Engineer: What stands out about the tryptophan in this binding site?

Analyst: It offers a broad aromatic surface on a helical face of the target, a bacterial hemerythrin-like domain-containing protein. The structures and binding outcomes here are all computed, and none is measured.

Engineer: Here is the target: MVMATTHTNTSFRFDIAVIDDQHQHLIDLLDRLGGLVDGQVPEILEVLDALRRYTVEHFSFEEQLMRDHGFPEYESHRHEHEVFEAYVKHLYRRIELGKAVLRQDVQSFLKVWLTRHIQGSDRKYAEYFRQRGVVL

And the starting minibinder, our first parent sequence: QYSFYDMMSPELREAYLEFLREVHRARAAAAAAGDDSEEGLYSEEDEERLDAAADRFMRVFLAQ

Backbone model:
Amino acid sequence: MVMATTHTNTSFRFDIAVIDDQHQHLIDLLDRLGGLVDGQVPEILEVLDALRRYTVEHFSFEEQLMRDHGFPEYESHRHEHEVFEAYVKHLYRRIELGKAVLRQDVQSFLKVWLTRHIQGSDRKYAEYFRQRGVVL
Amino acid sequence: QYSFYDMMSPELREAYLEFLREVHRARAAAAAAGDDSEEGLYSEEDEERLDAAADRFMRVFLAQ
């Protein structure tokens, strides 16, 4: 949890704590999805809809921070967000129409993609903000 | 430094961009048909193209 470059007190709480909580919520939704079986279509759709809605809110929050502070890799970061949002929306629609079931490899993909995004791309904007003295 | 995109293998990058293009294509076709909802009503053909691109992207990603 504590990072080598973490500021004490308010800077970690303002930026990292809020983002860390949002990330944990997304992971919890994916874990909840993994606990459901194929026949639980209403429950699967409920979790996928929650995931879709929460990712839109979370990604919008991150994108606003990146724009406000001139993060140089904003465009590539936004494309990673768009991919995840579009994939989840597409998956929801396919299952809703009875054209797909929730497969194990799809669940693995969602979790691995999101984890790599957080550990790689989100870490880059967090590091950029710290180097510039941005306090949120 | 390097974005997640810049770190992708050429094959993964190709699949990633293909999926994005199909998303944008389906959204544009829906908008031209007068459907401006966030969920969009894509044609059967566009849904199948998007699904194929999504599946390929997922498979290439997990293979890396």
């Amino acid at each position: 949890m504590v990072m080598a470059t973490t500021h004490t007190n308010t800077s970690f709480r303002f930026d990292i704590a809020v983002i860390d909580d949002q990330h944990q919520h997304l992971i919890d939704l994916l874990d909840r999805l993994g606990g459901l079986v194929d026949g639980q279509v209403p429950e699967i759709l409920e979790v996928l809809d929650a995931l879709r809605r929460y990712t839109v809110e979370h990604f919008s929050f991150e994108e606003q921070l990146m724009r406000d502070h001139g993060f140089p890799e904003y465009e590539s970061h936004r494309h990673e967000h768009e991919v995840f949002e579009a994939y989840v929306k597409h998956l929801y629609r396919r299952i809703e129409l009875g054209k797909a079931v929730l497969r194990q490899d799809v669940q693995s993909f969602l979790k691995v993609w999101l984890t790599r995004h957080i550990q790689g791309s989100d870490r880059k904007y967090a590091e950029y903000f710290r180097q510039r003295g941005v306090v949120l | 430094q390097y974005s997640f995109y810049d770190m992708m293998s050429p094959e993964l990058r190709e699949a990633y961009l293909e999926f994005l293009r199909e998303v944008h294509r389906a959204r544009a076709a829906a908008a031209a048909a007068g459907d401006d909802s966030e969920e969009g009503l894509y044609s059967e053909e566009d849904e199948e193209r998007l699904d194929a691109a999504a599946d390929r992207f997922m498979r290439v990603f997990l293979a890396q």

How do they meet?

Analyst: The tryptophan is the target's W113, contacted by the binder's F4, M8, Y16, F57 and F61. The binder's first helix lies along target H79 to Y87, and its second runs past H90, R94 and F109.

Engineer: Can you tell me whether editing the binder with V23W and A54V improves or worsens binding?

Analyst: It is predicted to worsen it. On the first helix, W23 reaches beyond target A86 to E82 and K89. On the second, V54 adds target H90 to its Y87 contact. Binder R27 loses its salt bridge to E82, so the added bulk may disturb the fit, though either edit could be responsible.

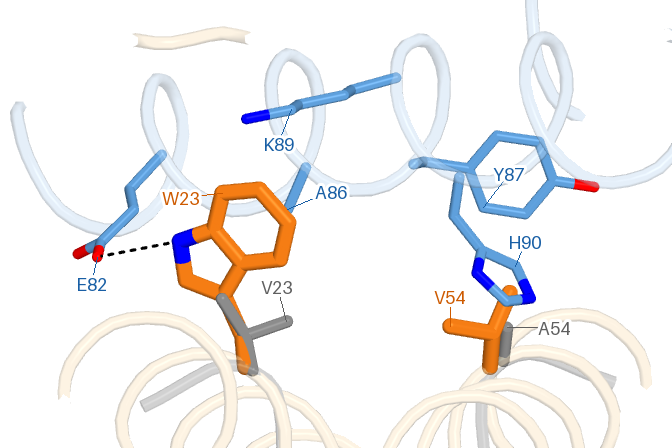
V23W and A54V near target A86 and Y87, with old side chains gray, new ones orange and target residues blue. Throughout, dashed lines are the polar contacts of just the one model drawn; the text counts only contacts that most of the models share.

Engineer: What is the expected outcome of the loop edits E39F and Y42T?

Analyst: Likely comparable to the parent sequence. E39 only grazes the target, whereas F39 rests against its K89. T42 gives up the tyrosine's contact with target R93, so the changes may offset each other.

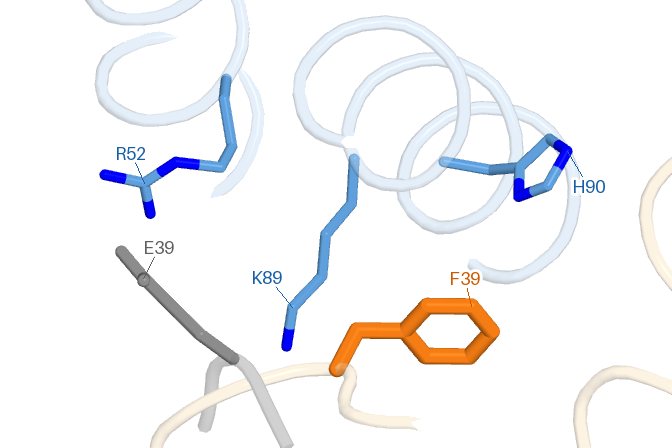
E39F beside target R52, K89 and H90.

Engineer: Would E44W with E47Y, on the second helix, be a gain or a loss?

Analyst: A predicted loss. Position 44 has no stable contact before or after. Y47 trades a salt bridge with target R93 for packing against H90, R94 and K99. Removing two acids near this basic patch may be the cost.

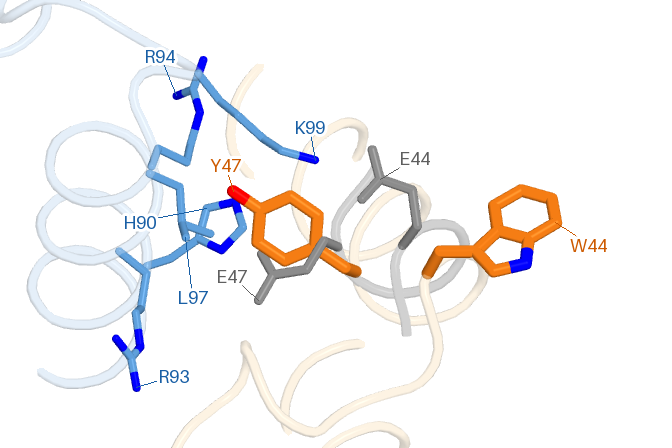
E47Y and E44W with target H90, R93, R94 and K99.

Engineer: Would you expect E39S and A54Q to help the binder engage?

Analyst: No, predicted engagement seems unaffected. S39 loses a marginal contact. Q54 keeps alanine's packing on target Y87, reaches H90, and hydrogen-bonds to R94 and the Y87 backbone. Other hydrogen bonds disappear, perhaps cancelling the benefit.

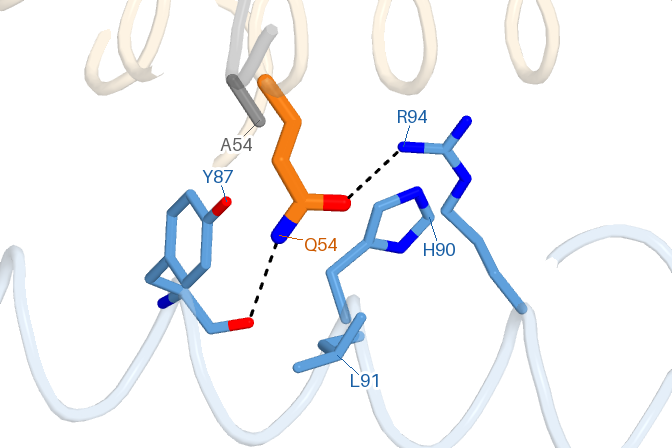
A54Q among target Y87, H90 and R94.

Engineer: Do H24R and D35N improve or worsen binding?

Analyst: Neither; the prediction looks neutral. On the first helix, R24 replaces histidine's hydrogen bond and packing with a salt bridge to the same target residue, E82. Either side chain suits that acid. Loop position 35 stays out of steady contact.

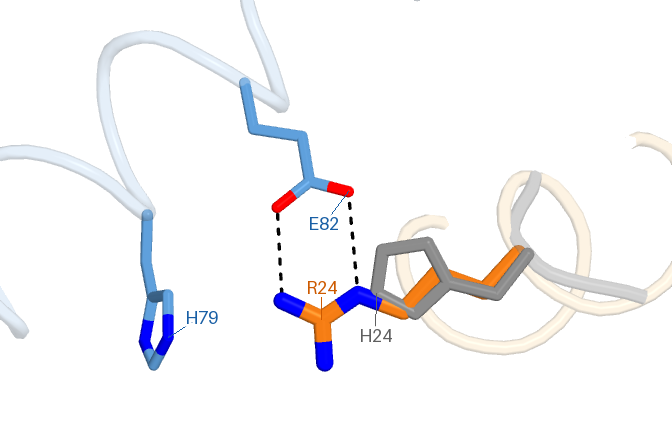
H24R near target H79 and E82.

Engineer: How should F4M with F61P compare with the parent sequence?

Analyst: Binding is likely impaired, and severely. In the N-terminal loop, M4 keeps target W113 and R116, swaps E80 for H117, and gains a backbone hydrogen bond to S121. P61 loses all of phenylalanine's packing on target F109, V112, W113 and R116. Proline also disrupts helices, making it the likelier cause.

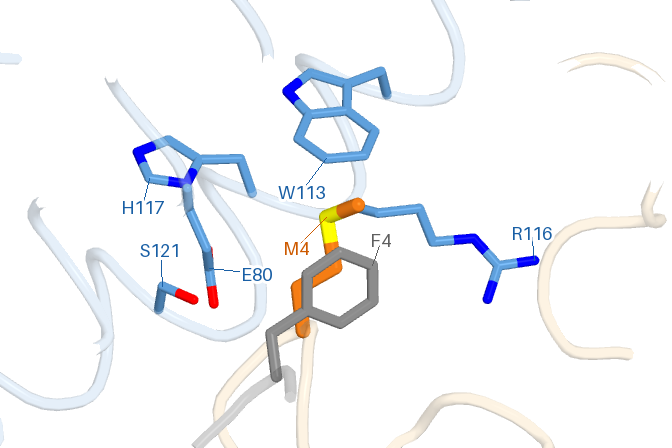
F4M with target W113, R116, H117 and S121.

Engineer: Is Q1M with F4M a gain or a loss?

Analyst: A predicted gain, and this becomes the parent sequence. Q1 hardly reaches the target, but M1 lies against R123, K124 and E127. M4 retains phenylalanine's partners and adds H117 and the S121 backbone bond, while binder D6 pairs with K124. Flexible methionines may seat the loop better, though neither edit is isolated.

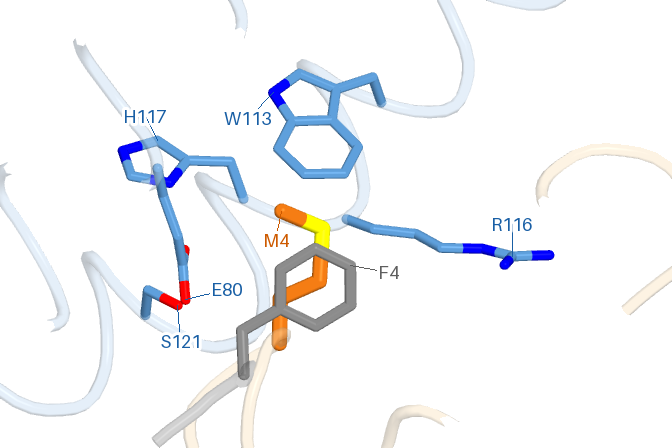
F4M beside target E80, W113, H117 and S121.

Engineer: Should F19L and Q64E help engagement?

Analyst: No, it looks unchanged in the prediction. On the first helix, the smaller L19 keeps target V83 but loses A86 and Y87, so the full ring seems dispensable. The previously free terminal residue now just brushes target R116.

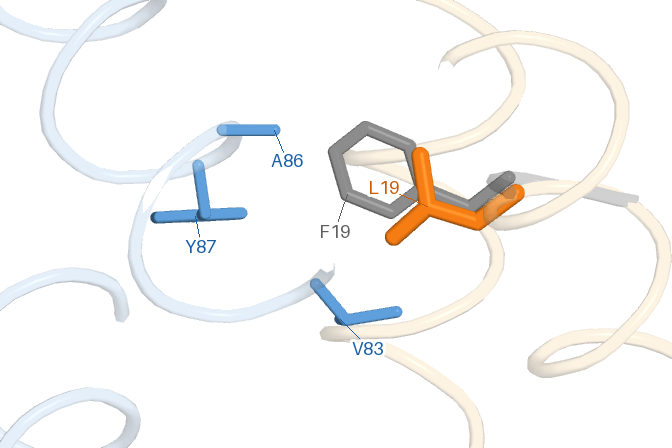
F19L facing target V83, A86 and Y87.

Engineer: Can you tell me whether the loop edits Y5G and E38H improve or worsen binding?

Analyst: They are predicted to worsen it. Both keep their backbone hydrogen bonds, to target E80 and K89 respectively, but H38 loses the salt bridge that E38 makes with R52 in this parent sequence. Binder M1 and M4 also shed contacts, suggesting that glycine loosens their loop. Either change could matter.

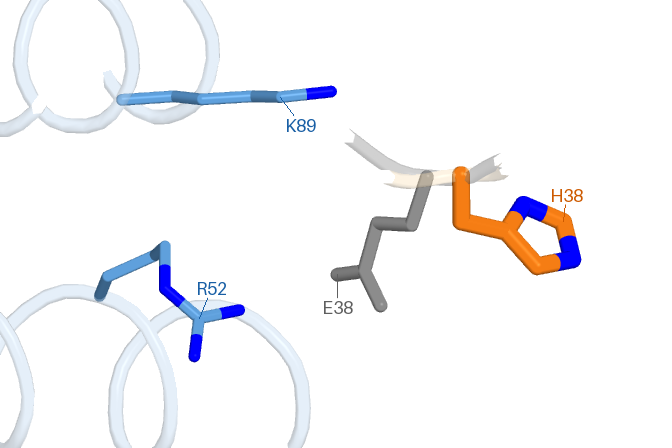
E38H near target R52 and K89.

Engineer: What outcome do you expect from Y5F and E47A?

Analyst: Likely comparable binding. F5 keeps the backbone bond to target E80, which needs no hydroxyl. E47 now only skims the basic patch, and A47 packs against target R94. Binder E44 replaces E48 as a partner for R94, suggesting these acids can substitute for each other.

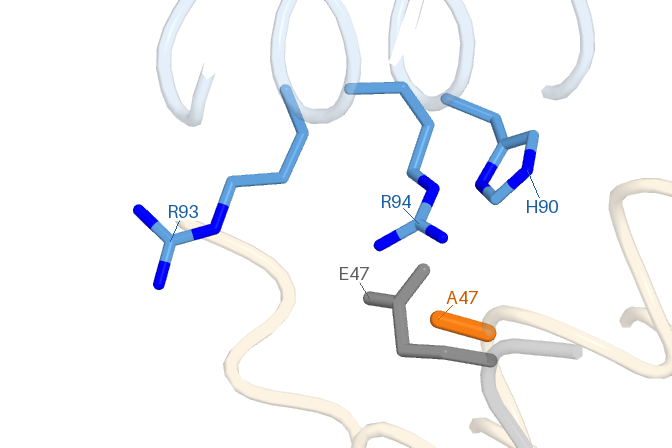
E47A beside target H90, R93 and R94.

Engineer: Would E44L and L62I, both on the second helix, bring a gain or a loss?

Analyst: Neither is predicted. L44 forfeits a salt bridge that E44 now makes with target K99. I62 stays on target D105 and F109 but leaves S108. Both lost contacts appear expendable.

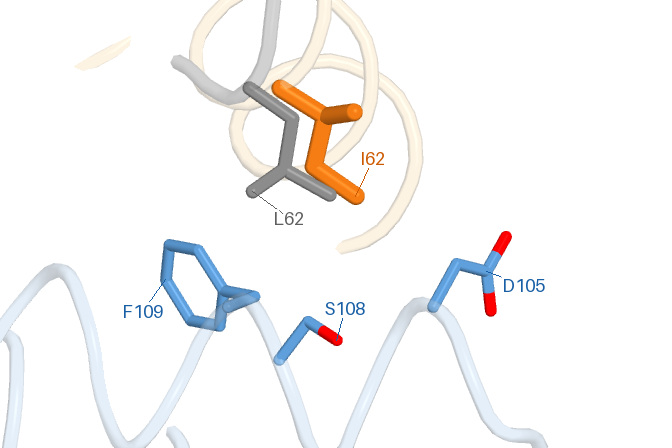
L62I against target D105, S108 and F109.

Engineer: Would Y16V with L20N help the first helix engage?

Analyst: No, modelled engagement stays about the same. Y16 packs on target H79, V83 and W113 and hydrogen-bonds to the E80 backbone, while L20 covers H79, E82 and V83. Both replacements make only glancing contact. The contacts don't explain why so much loss is tolerated.

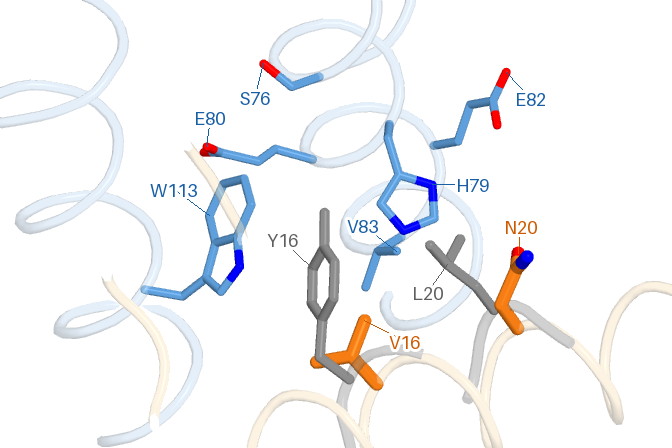
Y16V and L20N with target H79, E82, V83 and W113.

Engineer: Do M1N and E47Y improve or worsen things?

Analyst: Neither; predicted binding holds level. N1 keeps only target R123, while Y47 goes from glutamate's light touch to packing on R93, R94 and L97. Tyrosine is therefore tolerable here, and methionine at the tip may be optional, unless the edits compensate.

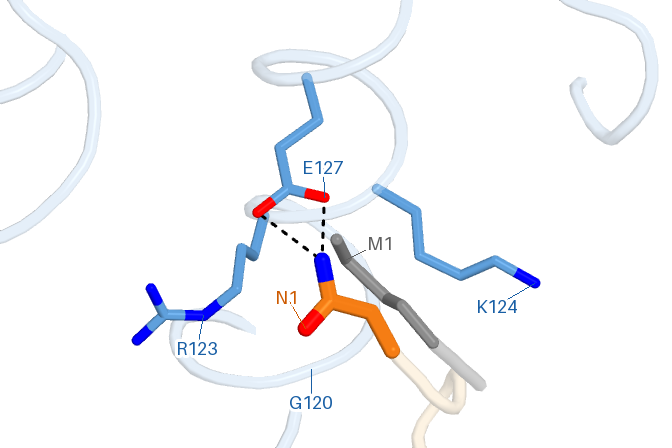
M1N near target R123, K124 and E127.

Engineer: What is expected of A54E and L62M against the parent sequence?

Analyst: Likely a large impairment. E54 keeps target Y87, adds H90 and forms a salt bridge with R94. M62 shifts from target D105 toward V112. Binder M8 and Y16 both lose W113. Since glutamine is tolerated at 54, partly burying a charge may be costly, but M62 could equally be responsible.

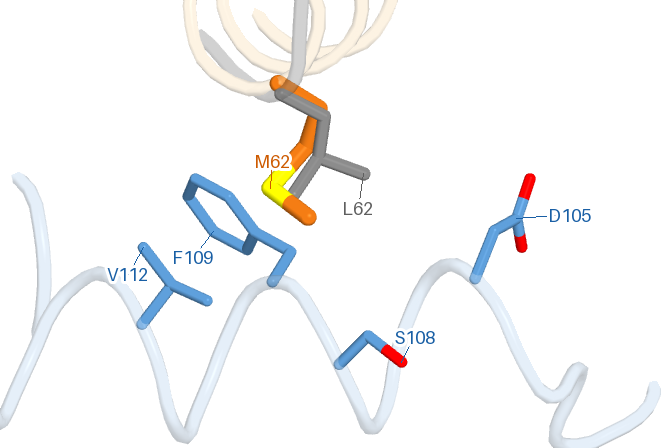
L62M with target D105, S108, F109 and V112.

Engineer: Are L20A and Q64M a gain or a loss?

Analyst: A large predicted loss. A20 retains only faint contact with target H79 and V83, and position 64 remains unengaged. Binder M8 and Y16 lose W113, and H24 loses its hydrogen bond to E82. The helix may shift, but lost leucine packing is an incomplete explanation, because L20N is tolerated alongside Y16V.

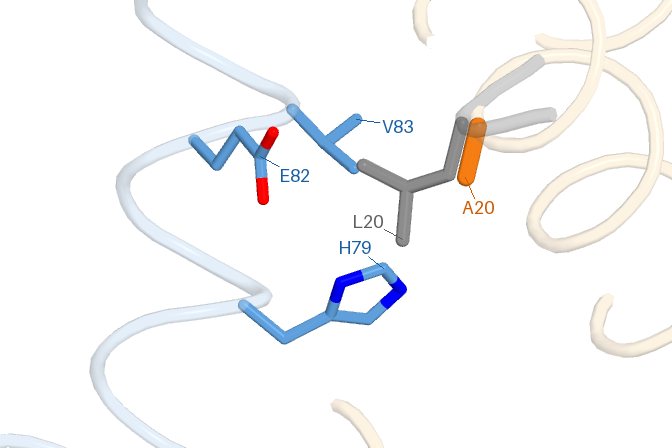
L20A facing target H79, E82 and V83.

Engineer: Would you expect Y2P and Y5F to help?

Analyst: No, computed engagement seems unaffected. P2 skims target G120 and K124 as tyrosine does, and F5 preserves the backbone bond to E80. Proline is probably easier to accommodate in this loop than in a helix.

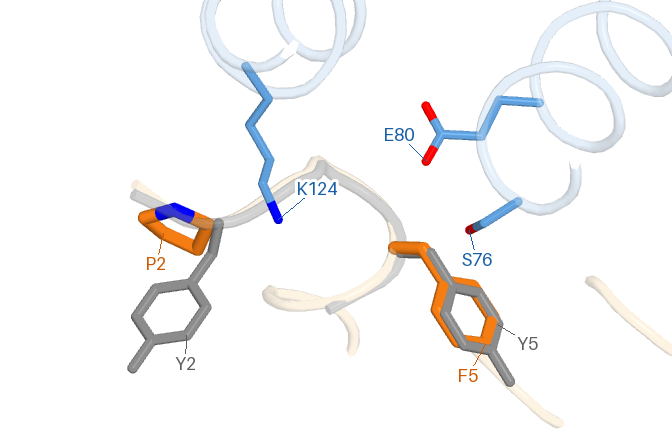
Y5F and Y2P near target S76, E80 and K124.

Engineer: Do Y16F and E39D improve or worsen binding?

Analyst: They are predicted to improve it, and both enter the parent sequence. F16 loses the hydrogen bond and W113 contact but packs on target H79, E80 and V83. In the loop, D39 replaces a faint K89 contact with a salt bridge to target R52. The shorter acid may position its charge better, though the credit cannot be divided.

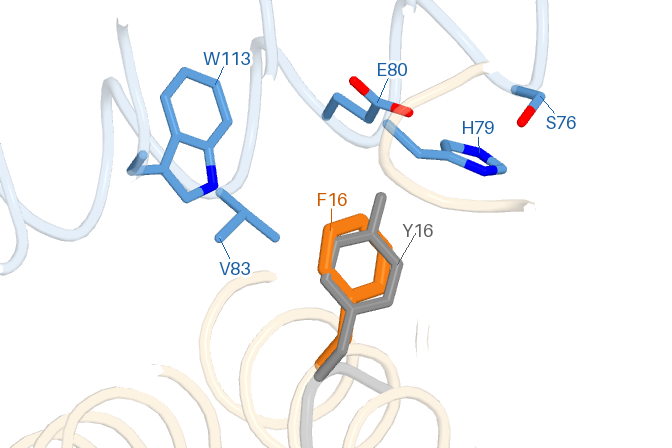
Y16F among target H79, E80, V83 and W113.

Engineer: Which design comes out best overall?

Analyst: The one carrying Q1M, F4M, Y16F and E39D, predicted to bind better than the start through a confidently modelled interface: MYSMYDMMSPELREAFLEFLREVHRARAAAAAAGDDSEDGLYSEEDEERLDAAADRFMRVFLAQ

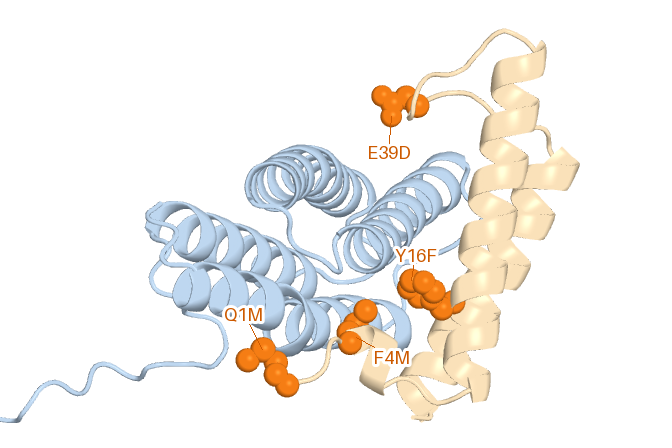
The final complex, with the target pale blue, the binder pale orange and changed side chains as orange spheres.

Engineer: So what does this target want from a binder?

Analyst: The predictions favor hydrophobic coverage of target V83, Y87, F109 and W113. Binder F57, F61 and M58 supply much of it, supported by F16, F19 and L20 on the first helix and leucine or isoleucine at 62. They also favor methionines at binder positions 1 and 4, with M4 lying across target W113 and H117.

Around that core, the favored design has complementary polar groups: binder D6 for target K124, D39 for R52, E48 and D51 for R94, and H24 and R27 for E82.

The predictions argue against proline at binder position 61. More tentatively, since the edits come in pairs, they disfavor V23W with A54V, E44W with E47Y, Y5G with E38H, and especially A54E with L62M and L20A with Q64M. Extra contacts at an edited position do not reliably improve predicted binding, so check what the rest of the interface gives up.